Reading the interface between a minibinder and TsaE

The target is the tRNA threonylcarbamoyladenosine biosynthesis protein TsaE from Pseudomonadota: MAEPAGLILPDAAATERFGRQCAMALLATRPEGLIVYLEGELGAGKTTLVRGLLAGLGHTGRVPSPTYTLVEPYALADRVIQHVDLYRLRDPRELEEIGLVEALSGGVIGLIEWPGQGAGYLPEADLVLRLELAAQGPGRVVSWEARSAAGQALCRLFGPQAEGSQGGQPVTTGR

The starting design is a 67-residue minibinder: LDDPELERLYEELEEAHEEYARLNEERDRGGSEEVDREVRRVMKRMFRLARLIYRRMFELLAEAARQ

The predicted pose of the binder on its target:
């Protein structure tokens, strides 16, 4: 699948369930390491998606607001996840000084919110997830772009159809 | 995890999170060059701690795999 695909997420619960789907994809494909960019405006649901992903990997504790944590490491199953929020970064060149690249190397799964704030100084993404407010109603639209073989393997497991179908299926009780 | 070193590192990271939040509130109220410099210092500490936590987690996972 070379083109972006997407899903409509009617509410926050659907966004969280998409996060769990990402977790299931990670467990099924087991990449050695992975860099995911999470793009979207304030309130688009990036942290809600991450909560679902972490929960799907077995996390039961709090997932703090990323605006005030900058980086949150999680040890879940046999993976290390670094959840990074660059919202308050003022100068992307600071990333070289503060050690972000080193923290995301090795076998780490990096989830980076606000990657545009670090443009030019971030590791390359394997997968980009974009969350946007729906044009009508309270929902969101998630879309994705795979940028590596690992990203492609992951995103083939998203949604109800792997053939590049557009249009979302909210993750609802009928599964 | 029930590892004393990992527990200590997470405690230090929590302290850094609290300092980062406080400094960002001060920066939002007007800030200063001193506050900006302190924010960068805490950011560097947070990523250093994240790397140390990662390394310790990886060591523990590797030890478990050798059983």
């Amino acid at each position: 699948m070379a083109e972006p695909a997407g899903l409509i997420l009617p509410d926050a619960a659907a966004t969280e369930r998409f996060g769990r789907q990402c977790a299931m994809a990670l467990l099924a494909t087991r990449p050695e390491g992975l860099i995911v960019y999470l793009e979207g405006e304030l309130g688009a649901g990036k942290t809600t998606l991450v909560r679902g992903l972490l929960a799907g990997l077995g996390h039961t504790g709090r997932v703090p607001s990323p605006t005030y944590t900058l980086v949150e490491p999680y040890a879940l199953a046999d993976r290390v996840i670094q959840h990074v929020d660059l919202y308050r970064l003022r100068d992307p060149r600071e990333l070289e000084e503060i050690g972000l690249v080193e923290a995301l190397s090795g076998g780490v799964i990096g989830l980076i919110e606000w990657p545009g704030q670090g443009a030019g100084y971030l590791p390359e993404a394997d997968l980009v997830l974009r969350l946007e407010l729906a044009a009508q109603g309270p929902g969101r639209v998630v879309s994705w772009e795979a940028r590596s073989a690992a990203g492609q393997a992951l995103c083939r497991l998203f949604g109800p159809q792997a053939e590049g179908s557009q249009g979302g299926q909210p993750v609802t009780t009928g599964r | 995890l029930d590892d004393p070193e990992l527990e200590r590192l997470y405690e230090e990271l929590e302290e850094a999170h609290e300092e980062y939040a406080r400094l960002n509130e001060e920066r939002d109220r007007g800030g200063s060059e001193e506050v900006d410099r302190e924010v960068r210092r805490v950011m560097k500490r947070m990523f250093r701690l994240a790397r140390l936590i990662y390394r310790r987690m990886f060591e523990l996972l590797a030890e478990a795999a050798r059983q």

The binder lays two helices against the target. Helix 1 follows the target's loop and strand from Y68 to P73 and reaches the loop bearing R88 and R90. Helix 2 crosses a hydrophobic patch of target residues, including L70, V71, V84, I98 and L100, and continues toward A75, V80 and V108.

Every structure and binding outcome here comes from computation rather than experiment. Each variant is made from the best design so far and compared with it, and a change is carried forward only where stated.

The first change is Y20R, in helix 1, where the tyrosine rests against target Y68 and L70. Engineered into the starting design, it is predicted to loosen binding greatly. The variant cannot be placed reliably on the target, so the arginine's contacts are unknown. A flexible, charged chain is probably a poor substitute for a ring beside these aromatic and aliphatic neighbours.

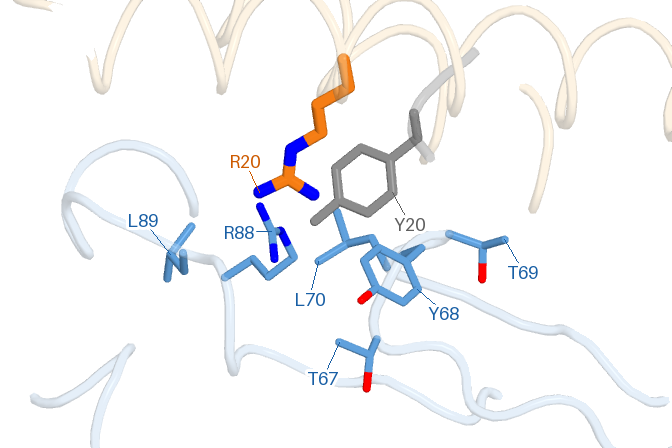
Y20R, with the old side chain in gray, the new one in orange, and target residues including Y68, L70 and R88 in blue. Each close-up shows one of several predicted models, with close polar atoms joined by dashes; a bond that most other predictions lack is treated as absent in the text.

N24Q lengthens a helix 1 asparagine that touches and hydrogen bonds to target R88. Carrying it, the binder is expected to attach about as firmly as before. The glutamine still meets R88 but loses the hydrogen bond, which suggests that this bond adds little.

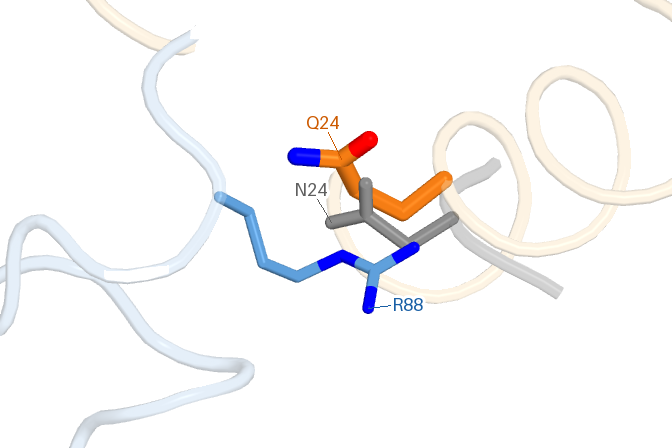
N24Q beside target R88.

Y20K puts lysine in place of the ring lying against target Y68 and L70. This variant is predicted to bind far more weakly than the starting design. No dependable bound arrangement emerges. Like arginine, lysine may fail to supply the broad, flat face that tyrosine offers this loop.

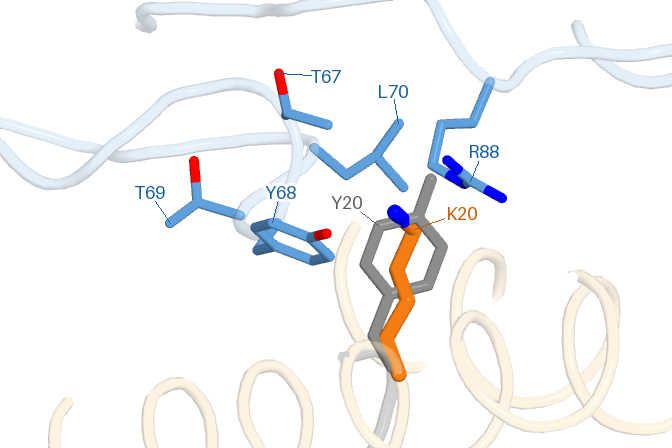
Y20K laid onto the earlier design's pose, with target Y68, L70 and R88.

Near the end of helix 2, L61F replaces a leucine that touches target D78. In the modelled complex, this is an affinity-enhancing change. The phenylalanine reaches target R79 as well as D78, plausibly because a ring covers more of their nonpolar portions. Elsewhere, binder D36 gains a salt bridge to target R90, and binder M46 loses touch with target T69. L61F is carried forward.

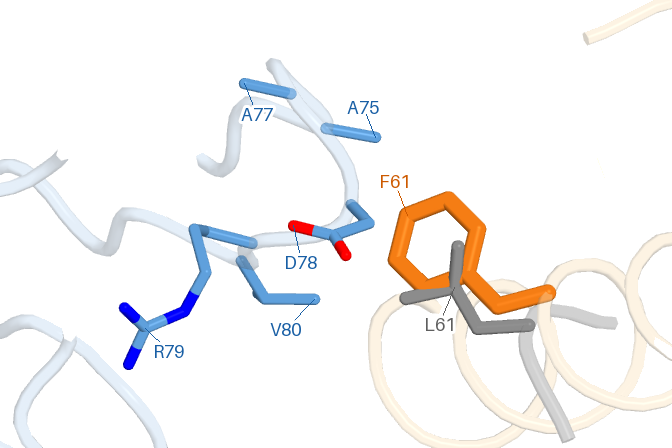
L61F with target A75, D78, R79 and V80.

Y20V places a small, branched residue where tyrosine now contacts target Y68, T69 and L70. After this change, the computed affinity is much lower. Valine only grazes Y68 and T69, and binder H17 loses its hydrogen bond to the target T69 backbone. Being hydrophobic is apparently not enough here.

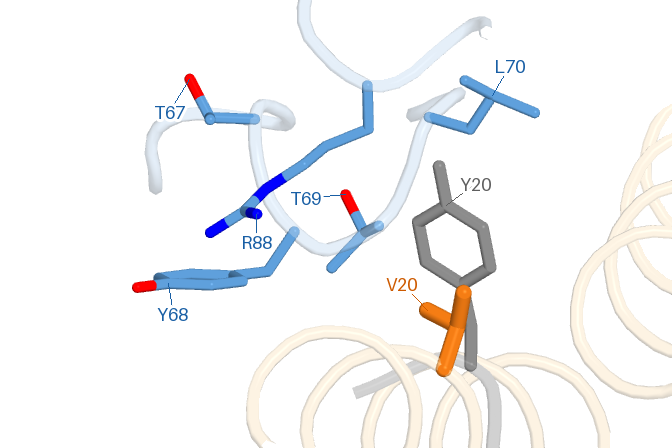
Y20V with target Y68, T69 and L70.

L1V alters the binder's first residue, which sits in a loop and makes no lasting target contact. Built into the best design so far, it is predicted to leave binding about the same. Valine does not engage the target either. The salt bridge from binder D36 to target R90 disappears, so it probably contributes little.

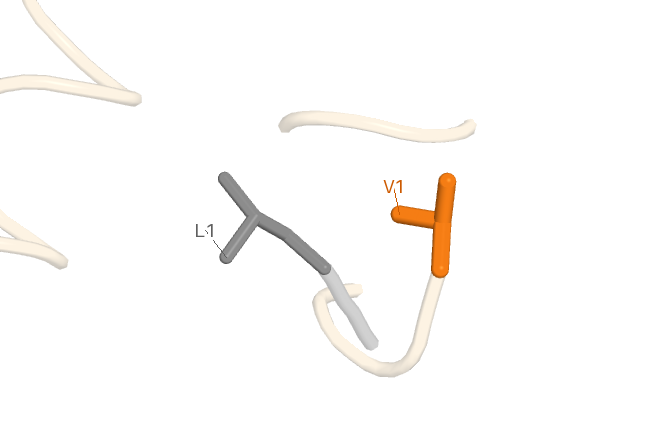
L1V, with the old binder laid onto the new pose and no target residue near enough to draw.

A50H enlarges a helix 2 alanine that touches target V71 and makes a backbone hydrogen bond with target Q82. With histidine there, the binder is expected to attach far less firmly. Its placement on the target is uncertain, but a reasonable inference is that the helix lies too close to these strands to admit a ring.

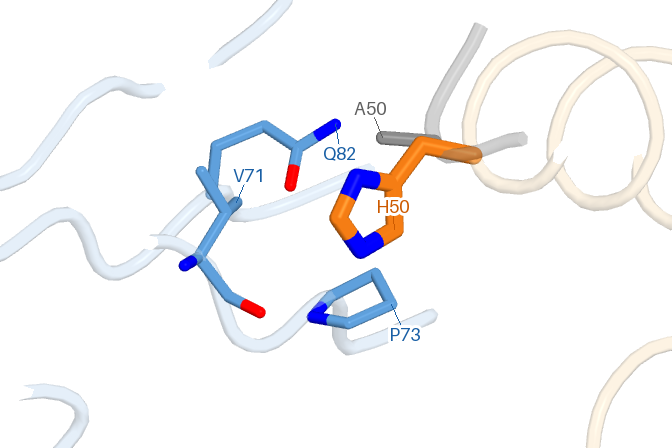
A50H with target V71, P73 and Q82.

Farther along helix 2, M57I replaces a methionine lying against target Y74, A75 and V80. The variant is predicted to bind more strongly than the best design so far. Isoleucine keeps A75 and V80 but gives up Y74, so the contacts alone do not explain the gain. A stiffer side chain may sacrifice less freedom on binding. M57I is kept alongside L61F.

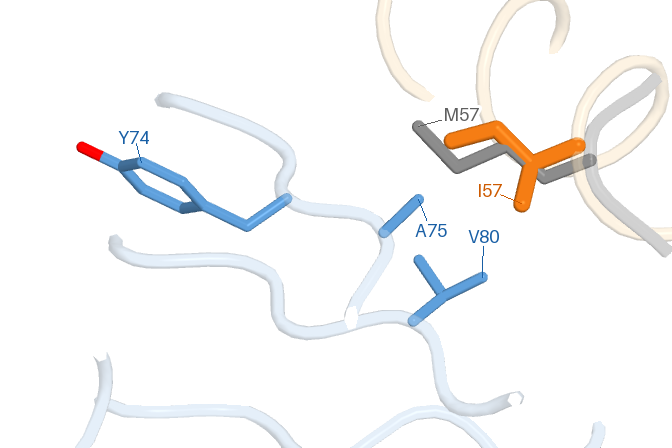
M57I with target Y74, A75 and V80.

L13Y introduces a ring where a helix 1 leucine meets target P73. For the modelled complex, this is a strongly affinity-reducing change. The tyrosine contacts target V71 and E72 instead and hydrogen bonds to the V71 backbone. Binder H17 trades its bonds to the target backbone at T69 and V71 for one at Y68, and binder F47 loses target V84. The extra bulk seems to disturb the surrounding fit more than a new hydrogen bond can repay.

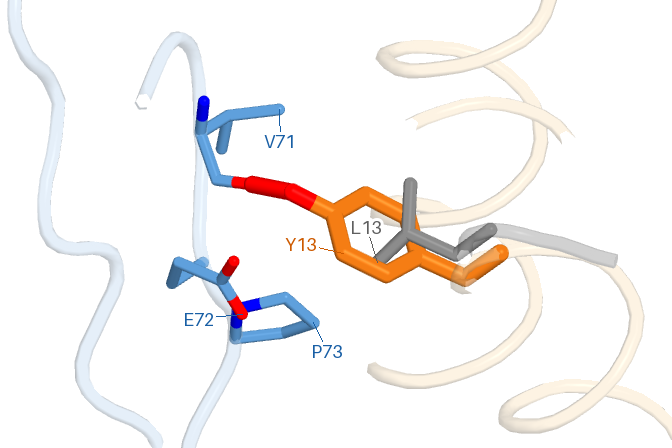
L13Y with target V71, E72 and P73.

Y20I substitutes isoleucine for the tyrosine resting on target Y68 and L70. Afterward, the predicted affinity is far lower. Isoleucine touches only target T69, and binder H17 loses its bond to that residue's backbone. With charged and branched hydrophobic replacements all faring badly, the reach and shape of the ring look important.

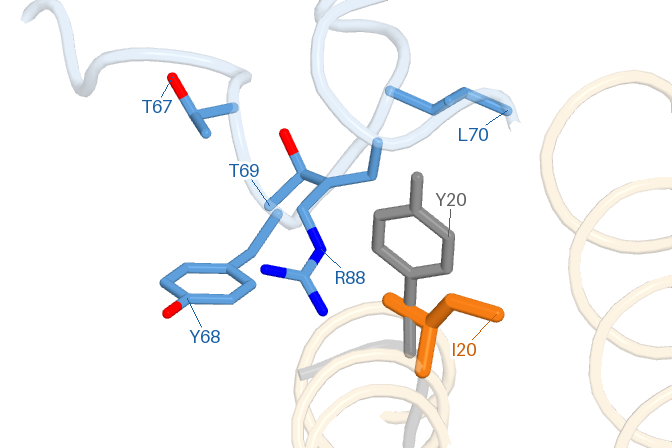
Y20I with target Y68, T69 and L70.

F47L shrinks a helix 2 residue surrounded by target L70, V71, V84, I98, G99, L100 and A103. Introduced into the best design so far, it loosens predicted binding. Leucine no longer reaches V84, G99 or A103, and binder R51 loses a hydrogen bond to the target G99 backbone. The smaller side chain probably underfills this hydrophobic patch.

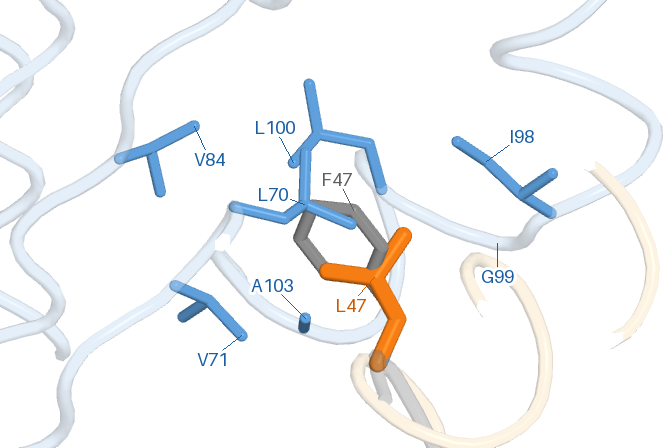
F47L among target L70, V71, V84, I98, G99, L100 and A103.

R27Y replaces a helix 1 arginine that hydrogen bonds to the backbone of target R88 and lies against the similarly charged target R90. Carrying tyrosine, the binder is expected to hold less firmly. The ring still touches R90, but the backbone bond is gone, and binder F47 and R51 lose their contacts with target G99. These losses may outweigh any relief from charge repulsion.

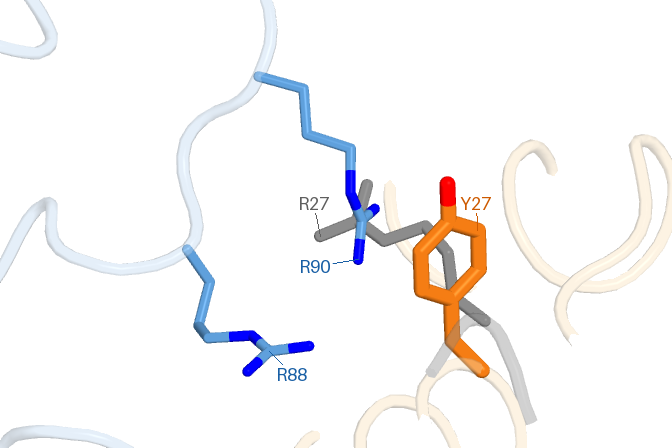
R27Y with target R88 and R90.

Y54Q exchanges a helix 2 tyrosine, which leans on target V80 and V108, for glutamine. This variant is predicted to bind much more strongly than the best design so far. Glutamine retains both contacts and adds hydrogen bonds to target Q82 and the backbone of target S105. Binder F58 also reaches V108, and binder N24 bonds to target R88. The amide likely suits a spot where polar groups border hydrophobic ones. The best design so far becomes Y54Q+M57I+L61F.

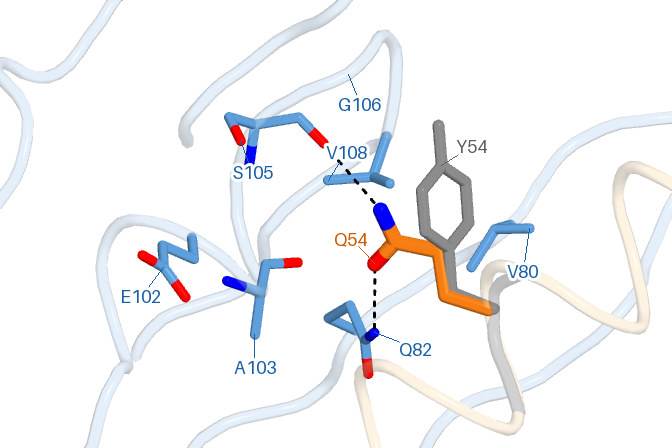
Y54Q with target V80, Q82, S105 and V108.

H17A trims a helix 1 histidine that touches target T69 and hydrogen bonds to the target backbone at T69 and V71. In the computed complex, the change is roughly affinity-neutral. Alanine loses those bonds and merely brushes target Y68, so the contacts do not account for the result. Perhaps the bonds only repay the cost of displacing water. Their loss alone is therefore unlikely to explain the earlier results at binder positions 13 and 20.

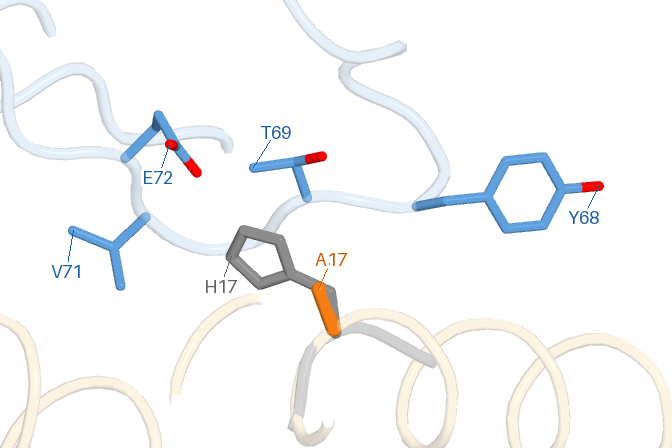
H17A with target Y68, T69, V71 and E72.

R51P changes a helix 2 arginine that lies against target E102 and A103 and hydrogen bonds to the backbone of target G99. After it, the modelled affinity is much lower. Proline touches only A103, while the neighbouring binder A50 loses target V71 and Q82. Lacking a backbone amide hydrogen, proline probably distorts the helix.

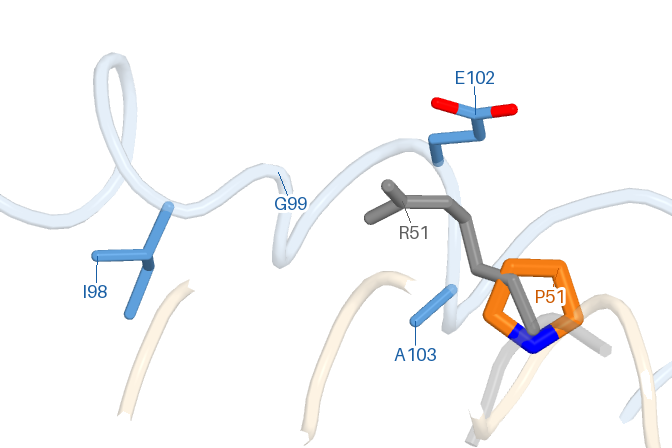
R51P with target G99, E102 and A103.

R51I puts isoleucine in place of the same arginine beside target G99, E102 and A103. Engineered into the best design so far, it is predicted to roughly preserve binding. Isoleucine keeps E102 and A103 without the G99 bond, and binder R55 gains a salt bridge to target E102 that may compensate. Arginine itself appears dispensable.

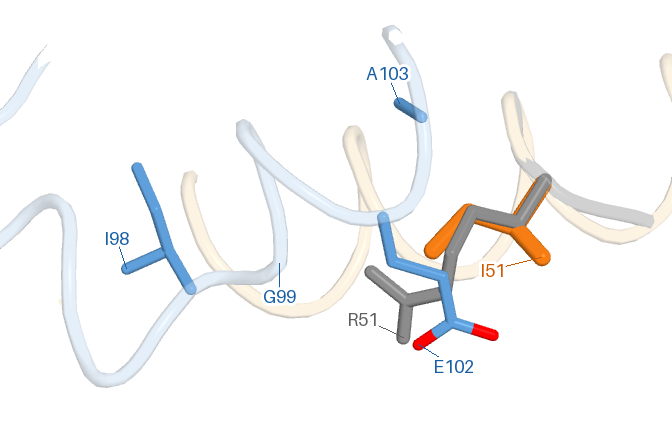
R51I with target G99, E102 and A103.

R51Q offers a neutral amide where the arginine meets target G99, E102 and A103. With glutamine, the binder is expected to attach with about equal firmness. All those contacts persist, including the hydrogen bond. Taken together, the changes here suggest that an intact helix matters more than charge.

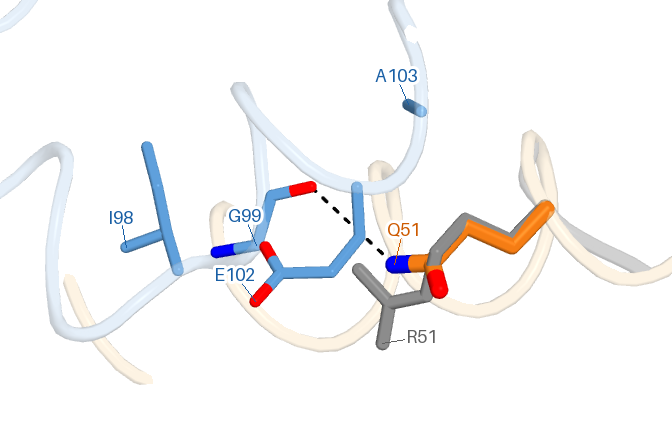
R51Q with target G99, E102 and A103.

The best design overall is Y54Q+M57I+L61F, which has a confidently modelled interface and is predicted to bind far better than the start: LDDPELERLYEELEEAHEEYARLNEERDRGGSEEVDREVRRVMKRMFRLARLIQRRIFELFAEAARQ

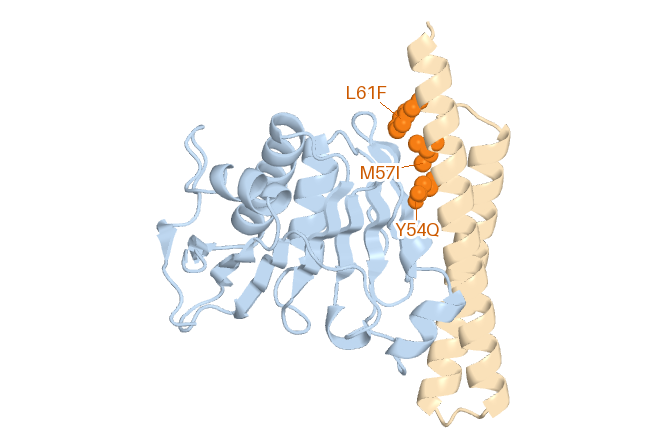
The whole final complex, with the target in pale blue, the binder in pale orange, and side chains that differ from the start as orange spheres.

For this target, the predictions favor aromatic anchors on both binder helices: Y20 against target Y68 and L70, and F47 in the patch around target V71, V84 and I98. Farther along helix 2, they favor glutamine at 54 to bond with target Q82 and S105, isoleucine at 57 against target A75 and V80, and phenylalanine at 61 beside target D78 and R79. At binder position 27, arginine is preferred to tyrosine despite the positive charge nearby.

Binder positions 1, 17 and 24 tolerate the changes tried, and 51 accepts isoleucine or glutamine, so a hydrogen bond in a model does not by itself mark a residue as essential. The predictions argue against charged or branched aliphatic residues at 20, a smaller side chain at 47, bulky rings in place of binder L13 or A50, and proline at 51.